# Designing a nanobody against a DUF86 protein

The target is a DUF86 domain-containing protein from Thermoprotei.

Target sequence: MKFLHALQLQAQVLIDMVQRAAALMGEPAQSYAEAGAALARRRVFSPEDLRLYRAVVGFRNVLVHGYTSVDILRISQILAGREYRKLANLALKILEATGDP

Starting nanobody, numbered sequentially along the chain: EVQLVESGGGLVQPGGSLRLSCAASGRTEDTLIMGWYRQAPGKGRELVAGIIVLFNATGYADSVKGRFTISRDNAKNTLYLQMNSLRPEDTAVYYCAFIVNELIGGYFVPVEYWGQGTLVTVSS

Folding the sequences together gives this model.
């Protein structure tokens, strides 16, 4: 439970950073899908970055909506800590793109 | 728009092995989660093993840890379950399931797809 909540929070922080970055670049977005697309148009996201971001959004939606057909809680508890590096790397790219040179 | 077809079930003696396959077709490139479930006669469906694609991370039910291995072949779009040291308690219909990240009306929506199942019988 505690790990799943932390993972959900990390995913949400990344998603919020993408929304903020899109707005700072003059492309405020009404959806998570559009925000990611905006960063890709601005070449902040490579095609692989965009795919990773979309997967983060999808995974966050699975966690938030609590799908009963798949025991996400049990699977997520097994993952323990390994995924944070991918999310941190993407967050760093966003910070670099939105900071002054 | 995703179709899943399980195969590899059959009758096997206790201690034996089977390898299940789940062939996926359709738009699967945005799959979030892949999993194997089973349902014994008169019982509820239970998770056996799963992959969270974002992290390439696997998880197993306690009852199968050390005996079952989930894996995938992305080139063949196929999910596998290697089942070793089979017990009569493993007798069930085994289903594969994918949760796919679909873009519907401008929003990402997780959609569940299920196969029809393959029967595994472990009996003396």
């Amino acid at each position: 439970m505690k790990f799943l909540h932390a993972l959900q929070l990390q995913a949400q922080v990344l998603i919020d950073m993408v929304q903020r970055a899109a707005a700072l670049m003059g492309e405020p977005a009404q959806s998570y899908a559009e925000a990611g697309a905006a960063l890709a148009r601005r070449r902040v996201f490579s095609p692989e970055d965009l795919r990773l971001y979309r997967a983060v959004v999808g995974f966050r939606n699975v966690l938030v909506h609590g799908y009963t057909s798949v025991d996400i809680l049990r699977i997520s508890q097994i993952l323990a800590g390994r995924e944070y590096r991918k999310l941190a790397n993407l967050a760093l790219k966003i910070l670099e793109a939105t900071g002054d040179p | 728009e995703v179709q899943l077809v399980e195969s590899g079930g059959g009758l096997v003696q206790p201690g034996g092995s089977l390898r299940l396959s789940c062939a996926a077709s359709g738009r699967t490139e945005d799959t979030l989660i892949m999993g194997w479930y089973r349902q014994a006669p008169g019982k509820g469906r239970e998770l056996v093993a799963g992959i969270i694609v974002l992290f390439n991370a696997t998880g197993y039910a306690d009852s199968v840890k050390g005996r079952f291995t989930i894996s995938r072949d992305n080139a063949k779009n196929t999910l596998y379950l290697q089942m070793n040291s089979l017990r009569p308690e493993d007798t069930a219909v085994y289903y594969c399931a994918f949760i796919v990240n679909e873009l519907i009306g401008g929003y990402f929506v997780p959609v569940e797809y299920w196969g029809q199942g393959t029967l595994v019988t472990v009996s003396s």

All structures and effects described here come from modelling, and none has been checked in the lab.

## CDR2 and CDR3 contacts

The first candidate, I52→T in the nanobody's CDR2, is predicted to weaken binding. I52 rests against the target's F59, I75 and L79, and with threonine the model cannot place the nanobody reliably. A smaller, polar side chain probably suits this greasy patch poorly. The starting design remains the parent sequence, the best so far and the base for further mutations.

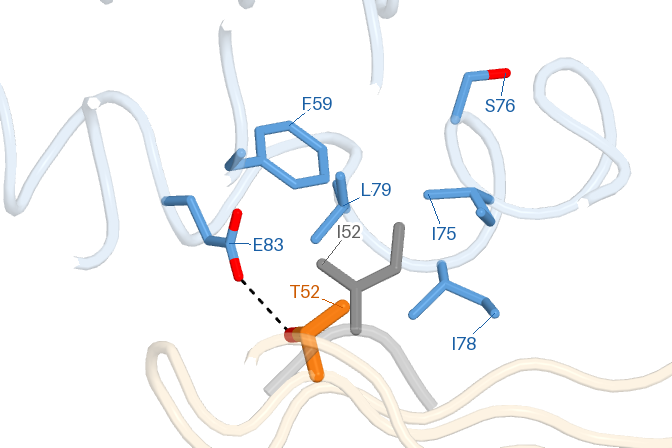
I52→T near target F59, I75 and L79, with the old side chain in gray, the new one in orange and target residues in blue. These views use one predicted model apiece and draw its polar contacts as dashes; the text goes by what most predictions agree on, which may be fewer bonds.

G106→R, in CDR3, leaves computed binding essentially unchanged. The glycine only grazes target S31 and A33. Arginine reaches Q30, S31 and E34, hydrogen bonds to Q30, and uses its backbone to bond to S31. These extra contacts bring no net gain, perhaps because polar groups here are just as well served by water. The parent sequence keeps its glycine.

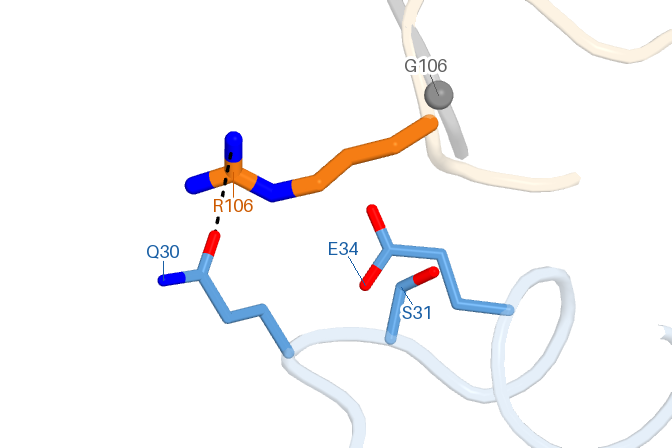
G106→R with target Q30, S31 and E34.

With I33→V + G50→A + L103→G, the design ranks lower. In CDR1, I33 lightly brushes target V62, V70 and I72. G50 in CDR2 has no consistent partner, and L103 in CDR3 just reaches target A33. The candidate has no dependable binding position, and such faint original contacts do not explain why. It is dropped.

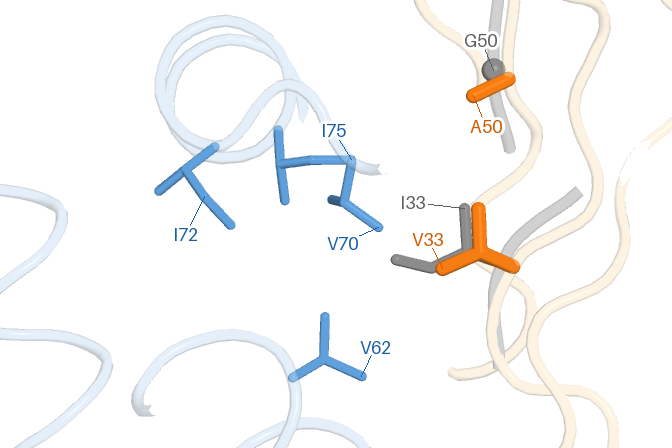
I33→V and G50→A near target V62, V70, I72 and I75.

F108→I, in CDR3, is predicted to strengthen binding. Both side chains nestle against target A33, R54 and V57, and both versions keep a backbone hydrogen bond to N61. The visible gains are elsewhere: the nanobody's I52 picks up target I78, and its P110 picks up target G58. A compact aliphatic group may let the nanobody settle closer than a ring does. This becomes the parent sequence.

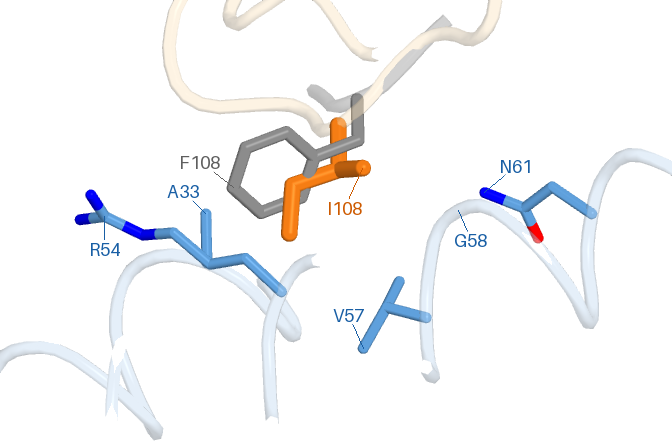
F108→I with target A33, R54, V57 and N61.

## CDR1 and the helical surface around target G58

Computed binding goes down sharply with L32→F + G59→I + Y107→N. In the parent sequence, CDR1's L32 lies over target A55 and G58, CDR2's G59 skims I78, and CDR3's Y107 leans on S31. No trustworthy complex emerges for the candidate. A ring at 32 could crowd the helix, but the added bulk at 59 or the lost ring at 107 could matter as much.

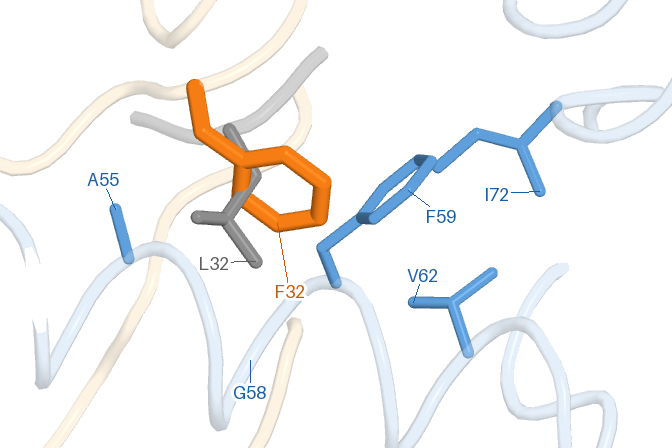
L32→F near target A55, G58, F59 and V62.

L32→M alone is predicted to bind much more weakly. Methionine stays on target G58 but leaves A55 for F59 and V62. Meanwhile, the nanobody's framework Y37 loses its contact and hydrogen bond with target S69, and its L54 loses F59. Methionine is also hydrophobic, so shape seems to matter here, with the longer chain apparently disturbing the fit nearby. L32 stays.

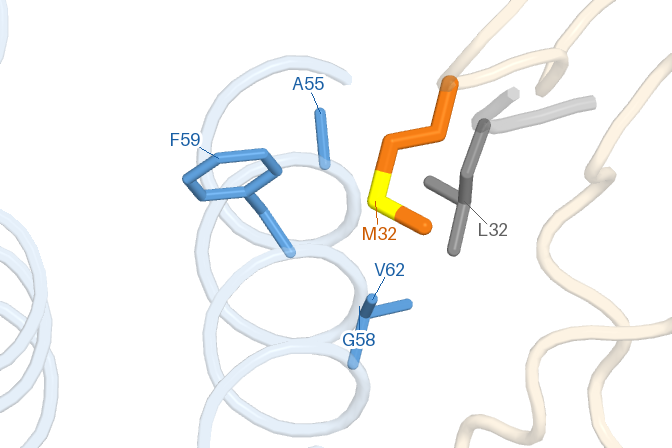
L32→M with target A55, G58, F59 and V62.

The combination L32→I + L54→R + E112→R is computed to be strongly unfavorable. Besides changing the branching at 32, it puts a charge where CDR2's L54 meets the hydrophobic target residues V56 and F59. It also reverses the charge of CDR3's E112, which hydrogen bonds to target T68 and S69. Any of these could explain why the model finds no convincing arrangement.

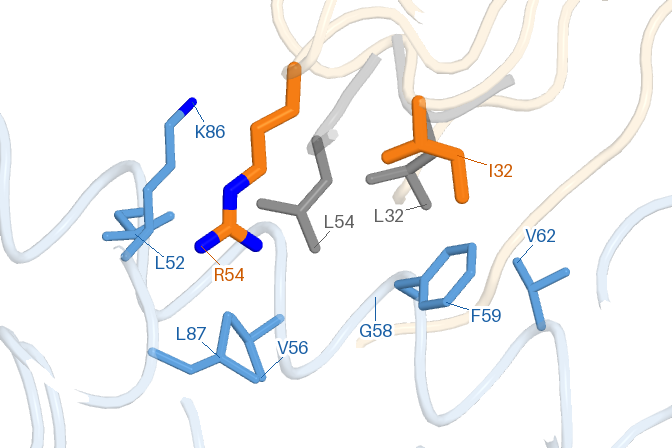
L54→R and L32→I, overlaid on the parent's pose, near target V56, G58, F59 and V62.

## Around target F59 and Y67

F55→P + A57→I + I99→M ranks far lower. The nanobody's F55, in CDR2, spans target L7, F59, L79 and Y84. Nearby A57 touches R82, while CDR3's I99 meets V62 and Y67. The candidate cannot be positioned with confidence. Proline removes a broad aromatic surface and constrains the loop, making it a plausible cause, though its effect is not isolated.

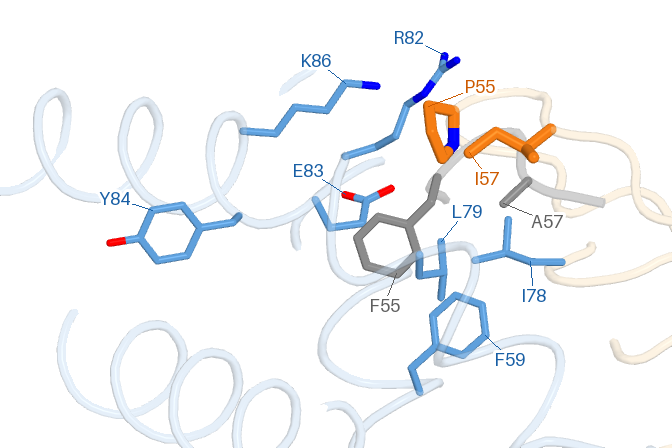
F55→P and A57→I near target F59, L79, R82 and Y84.

For P110→W in CDR3, computed binding goes down. Proline fits against target G58, N61, V62 and Y67, with a backbone hydrogen bond to Y67. Tryptophan retains only N61 and V62. The nanobody's Y37 also lets go of target S69, and its L54 of F59. Despite being larger, tryptophan engages less of the target, possibly because proline helps shape the loop. The parent sequence is unchanged.

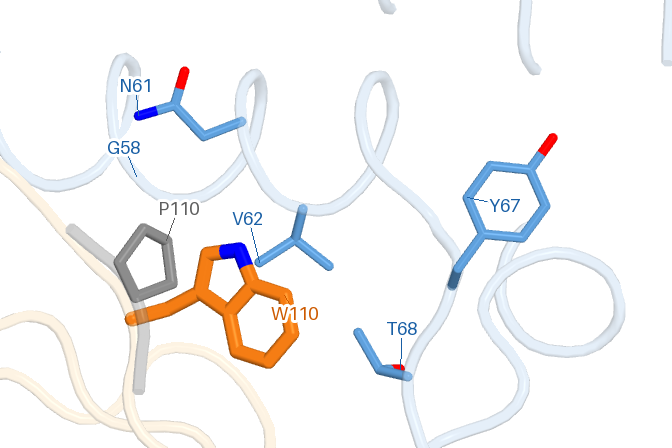
P110→W with target G58, N61, V62 and Y67.

L32→F + T58→S + L103→T is predicted to weaken binding greatly, and its placement on the target is uncertain. The nanobody's T58 and L103 have only glancing contacts, with target I78 and A33 respectively, whereas L32 sits directly on A55 and G58. Suspicion falls on phenylalanine at 32, though it again comes with other mutations.

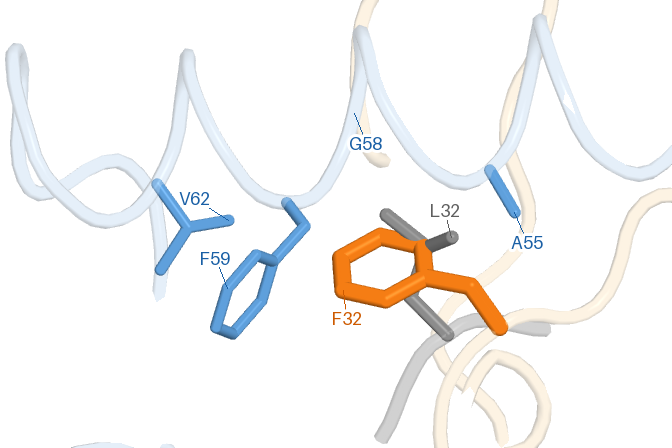
L32→F beside target A55, G58, F59 and V62.

## The target's strand at R74 to I78 and the patch at V57

With T58→W + I108→L + E112→T, computed binding goes up. CDR2's T58 only skims target I78, but W58 lies against Q77 and L79 and forms backbone-to-backbone hydrogen bonds with S76 and Q77, much as neighboring strands pair. Leucine at 108 keeps isoleucine's partners. T112 exchanges the glutamate's hydrogen bonds to target T68 and S69 for one to Y67.

The whole nanobody shifts. Its framework L47 leaves target R74 and gains V70 and L73, its A57 reaches I78, and its Y37 releases S69. Backbone pairing is an appealing explanation for the gain, but the mutations cannot be credited separately. All three enter the parent sequence.

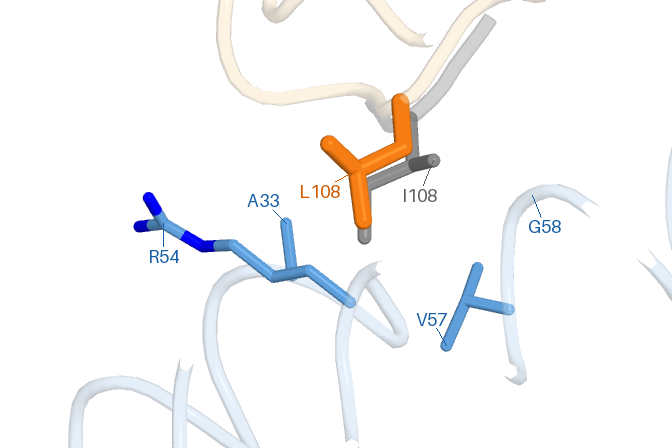
I108→L with target A33, R54, V57 and G58.

L108→F, which restores the original residue, is predicted to bind far more weakly. Phenylalanine keeps target A33, R54 and V57 and the backbone bond to N61. The only loss is between the nanobody's framework K65 and target R74, which hardly explains so large a drop. Still, the result agrees with F108→I in suggesting that this site prefers an aliphatic side chain to a ring.

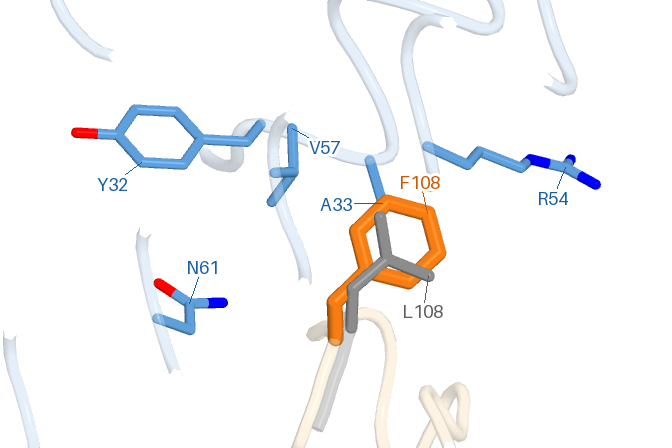
L108→F with target A33, R54, V57 and N61.

F55→Y + G106→P + L108→F ranks lower than the parent sequence. Tyrosine keeps target L7, F59 and L87 and adds a hydrogen bond to Q10, but loses Y84. Positions 106 and 108 keep their partners, including a backbone bond from 106 to target S31. Elsewhere, nanobody L47 loses V70, K65 loses R74, and P110 loses its backbone bond to Y67. The drop is milder than with L108→F alone, so the other mutations may together offset some of its cost. None is kept.

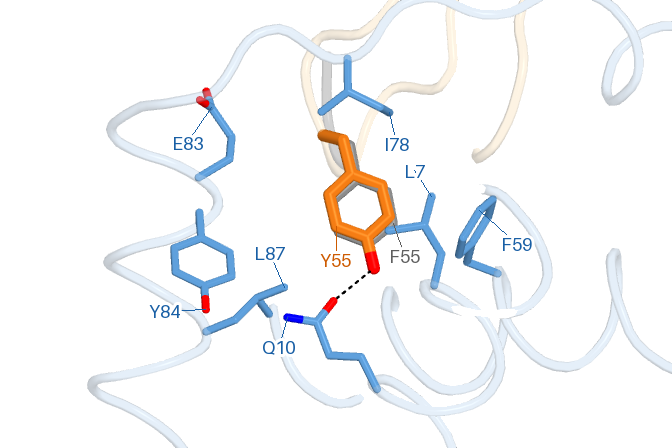
F55→Y with target L7, Q10, F59, Y84 and L87.

## The hydrophobic surface facing CDR1 and CDR2

On its own, F55→N is computed to be highly unfavorable. In the parent sequence, the phenylalanine ring sits among target L7, F59, Y84 and L87. With asparagine, no reliable binding position is found. A small polar amide is unlikely to cover this largely hydrophobic cluster, which suggests that the ring is an anchor.

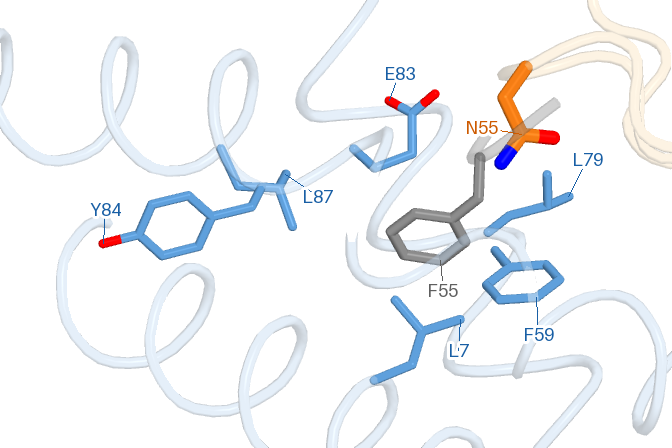
F55→N near target L7, F59, Y84 and L87.

I33→T is predicted to weaken binding. The isoleucine barely reaches target V62, and threonine barely reaches I72, yet the nanobody moves. Its L47 trades target V70 and L73 for I72, and its A57 trades I78 for L79. I33 may therefore act indirectly, supporting the loops that meet the target, and it stays in the parent sequence.

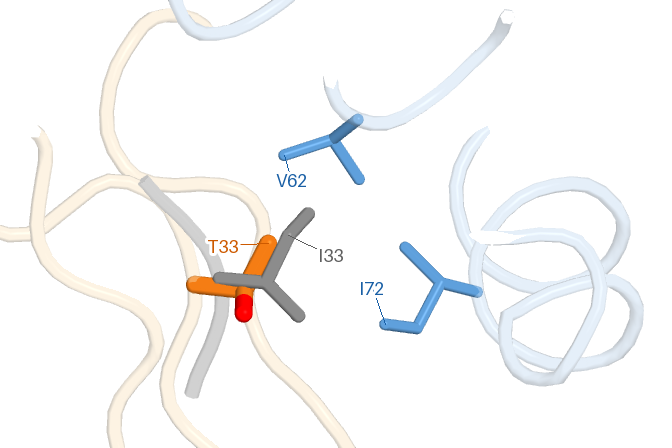
I33→T with target V62 and I72.

## The strand edge and the CDR3 backbone

Computed binding goes down with A57→T + W58→T + P110→N. Position 57 moves from target I78 to L79. Threonine at 58 loses the backbone pairing with S76 and Q77 and only brushes I75 and Q77. Asparagine at 110 gives up the bond to Y67 and makes just faint contacts. Framework L47 and D62 also lose target V70 and R74, respectively. With both CDR2 and CDR3 loosened, the cost cannot be pinned on one mutation.

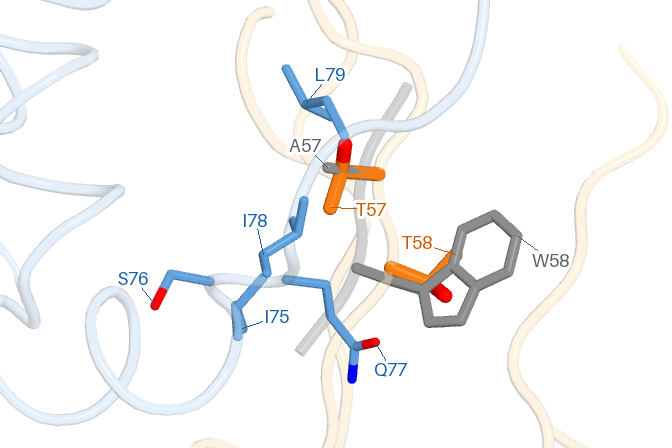
W58→T and A57→T with target S76, Q77, I78 and L79.

L54→I + W58→T + T112→L ranks far lower. Isoleucine at 54 keeps target A55 and F59 but misses V56, and leucine at 112 cannot make threonine's side-chain hydrogen bond to Y67. T58 again lacks the backbone pairing, and this time framework Y60 also loses its backbone bond to target R74 and its contact with S76. Nanobody I52 gains I75, while L47 loses V70. The pattern suggests that W58 helps hold the strand edge, though it is never changed alone.

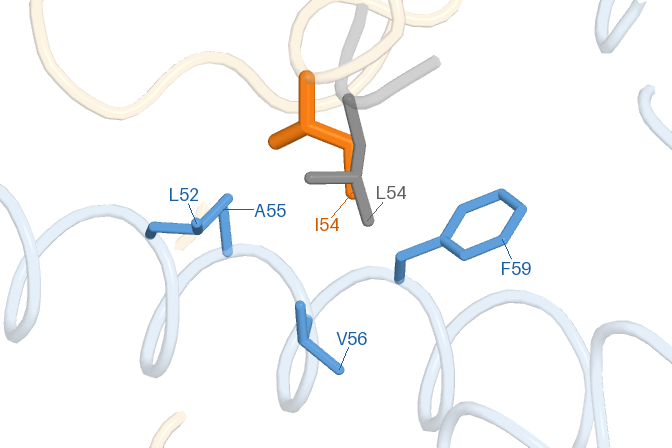
L54→I with target A55, V56 and F59.

L108→P is predicted to weaken binding severely. Leucine covers target A33, R54 and V57 while its backbone bonds to N61, and with proline the model cannot settle on a complex. Proline has less reach, lacks a backbone NH and restricts the loop's shape, so it could disrupt both kinds of contact.

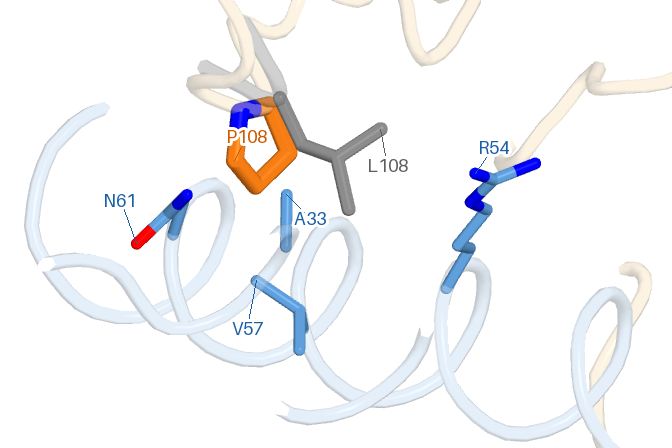
L108→P near target A33, R54, V57 and N61.

## What this target wants from a binder

The best design carries T58→W + F108→L + E112→T relative to the start. It ranks far higher than the starting nanobody, and its predicted interface is of moderate confidence.

Final sequence: EVQLVESGGGLVQPGGSLRLSCAASGRTEDTLIMGWYRQAPGKGRELVAGIIVLFNAWGYADSVKGRFTISRDNAKNTLYLQMNSLRPEDTAVYYCAFIVNELIGGYLVPVTYWGQGTLVTVSS

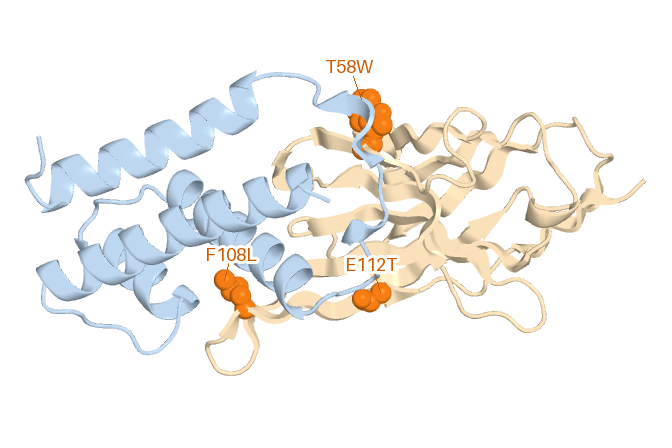
The final complex, with the target in pale blue, the nanobody in pale orange and side chains that differ from the start as orange spheres.

The predictions favor hydrophobic side chains of the right shape on the target's helical surface. Nanobody position 108 does best with leucine or isoleucine against target A33, R54 and V57, with its backbone bonded to N61. Position 55 suits an aromatic ring among target L7, F59, Y84 and L87. Leucine at 32 covers target G58, while I52 and L54 close in on F59.

Around this core, the favored design relies heavily on backbone hydrogen bonds. Its W58 and Y60 pair with the target's strand at R74, S76 and Q77, and framework D62 adds a salt bridge to R74. In CDR3, P110 and T112 bond to target Y67, and N101 bonds to the backbone of R54. The support for W58 and T112 comes only from combined mutations.

The predictions argue against polar replacements at nanobody positions 33, 52 and 55, methionine at 32, phenylalanine or proline at 108, and tryptophan at 110. Extra polar contacts from arginine at 106 bring no computed benefit, so fitting the hydrophobic surface while preserving the backbone bonds looks more promising than simply reaching more of the target.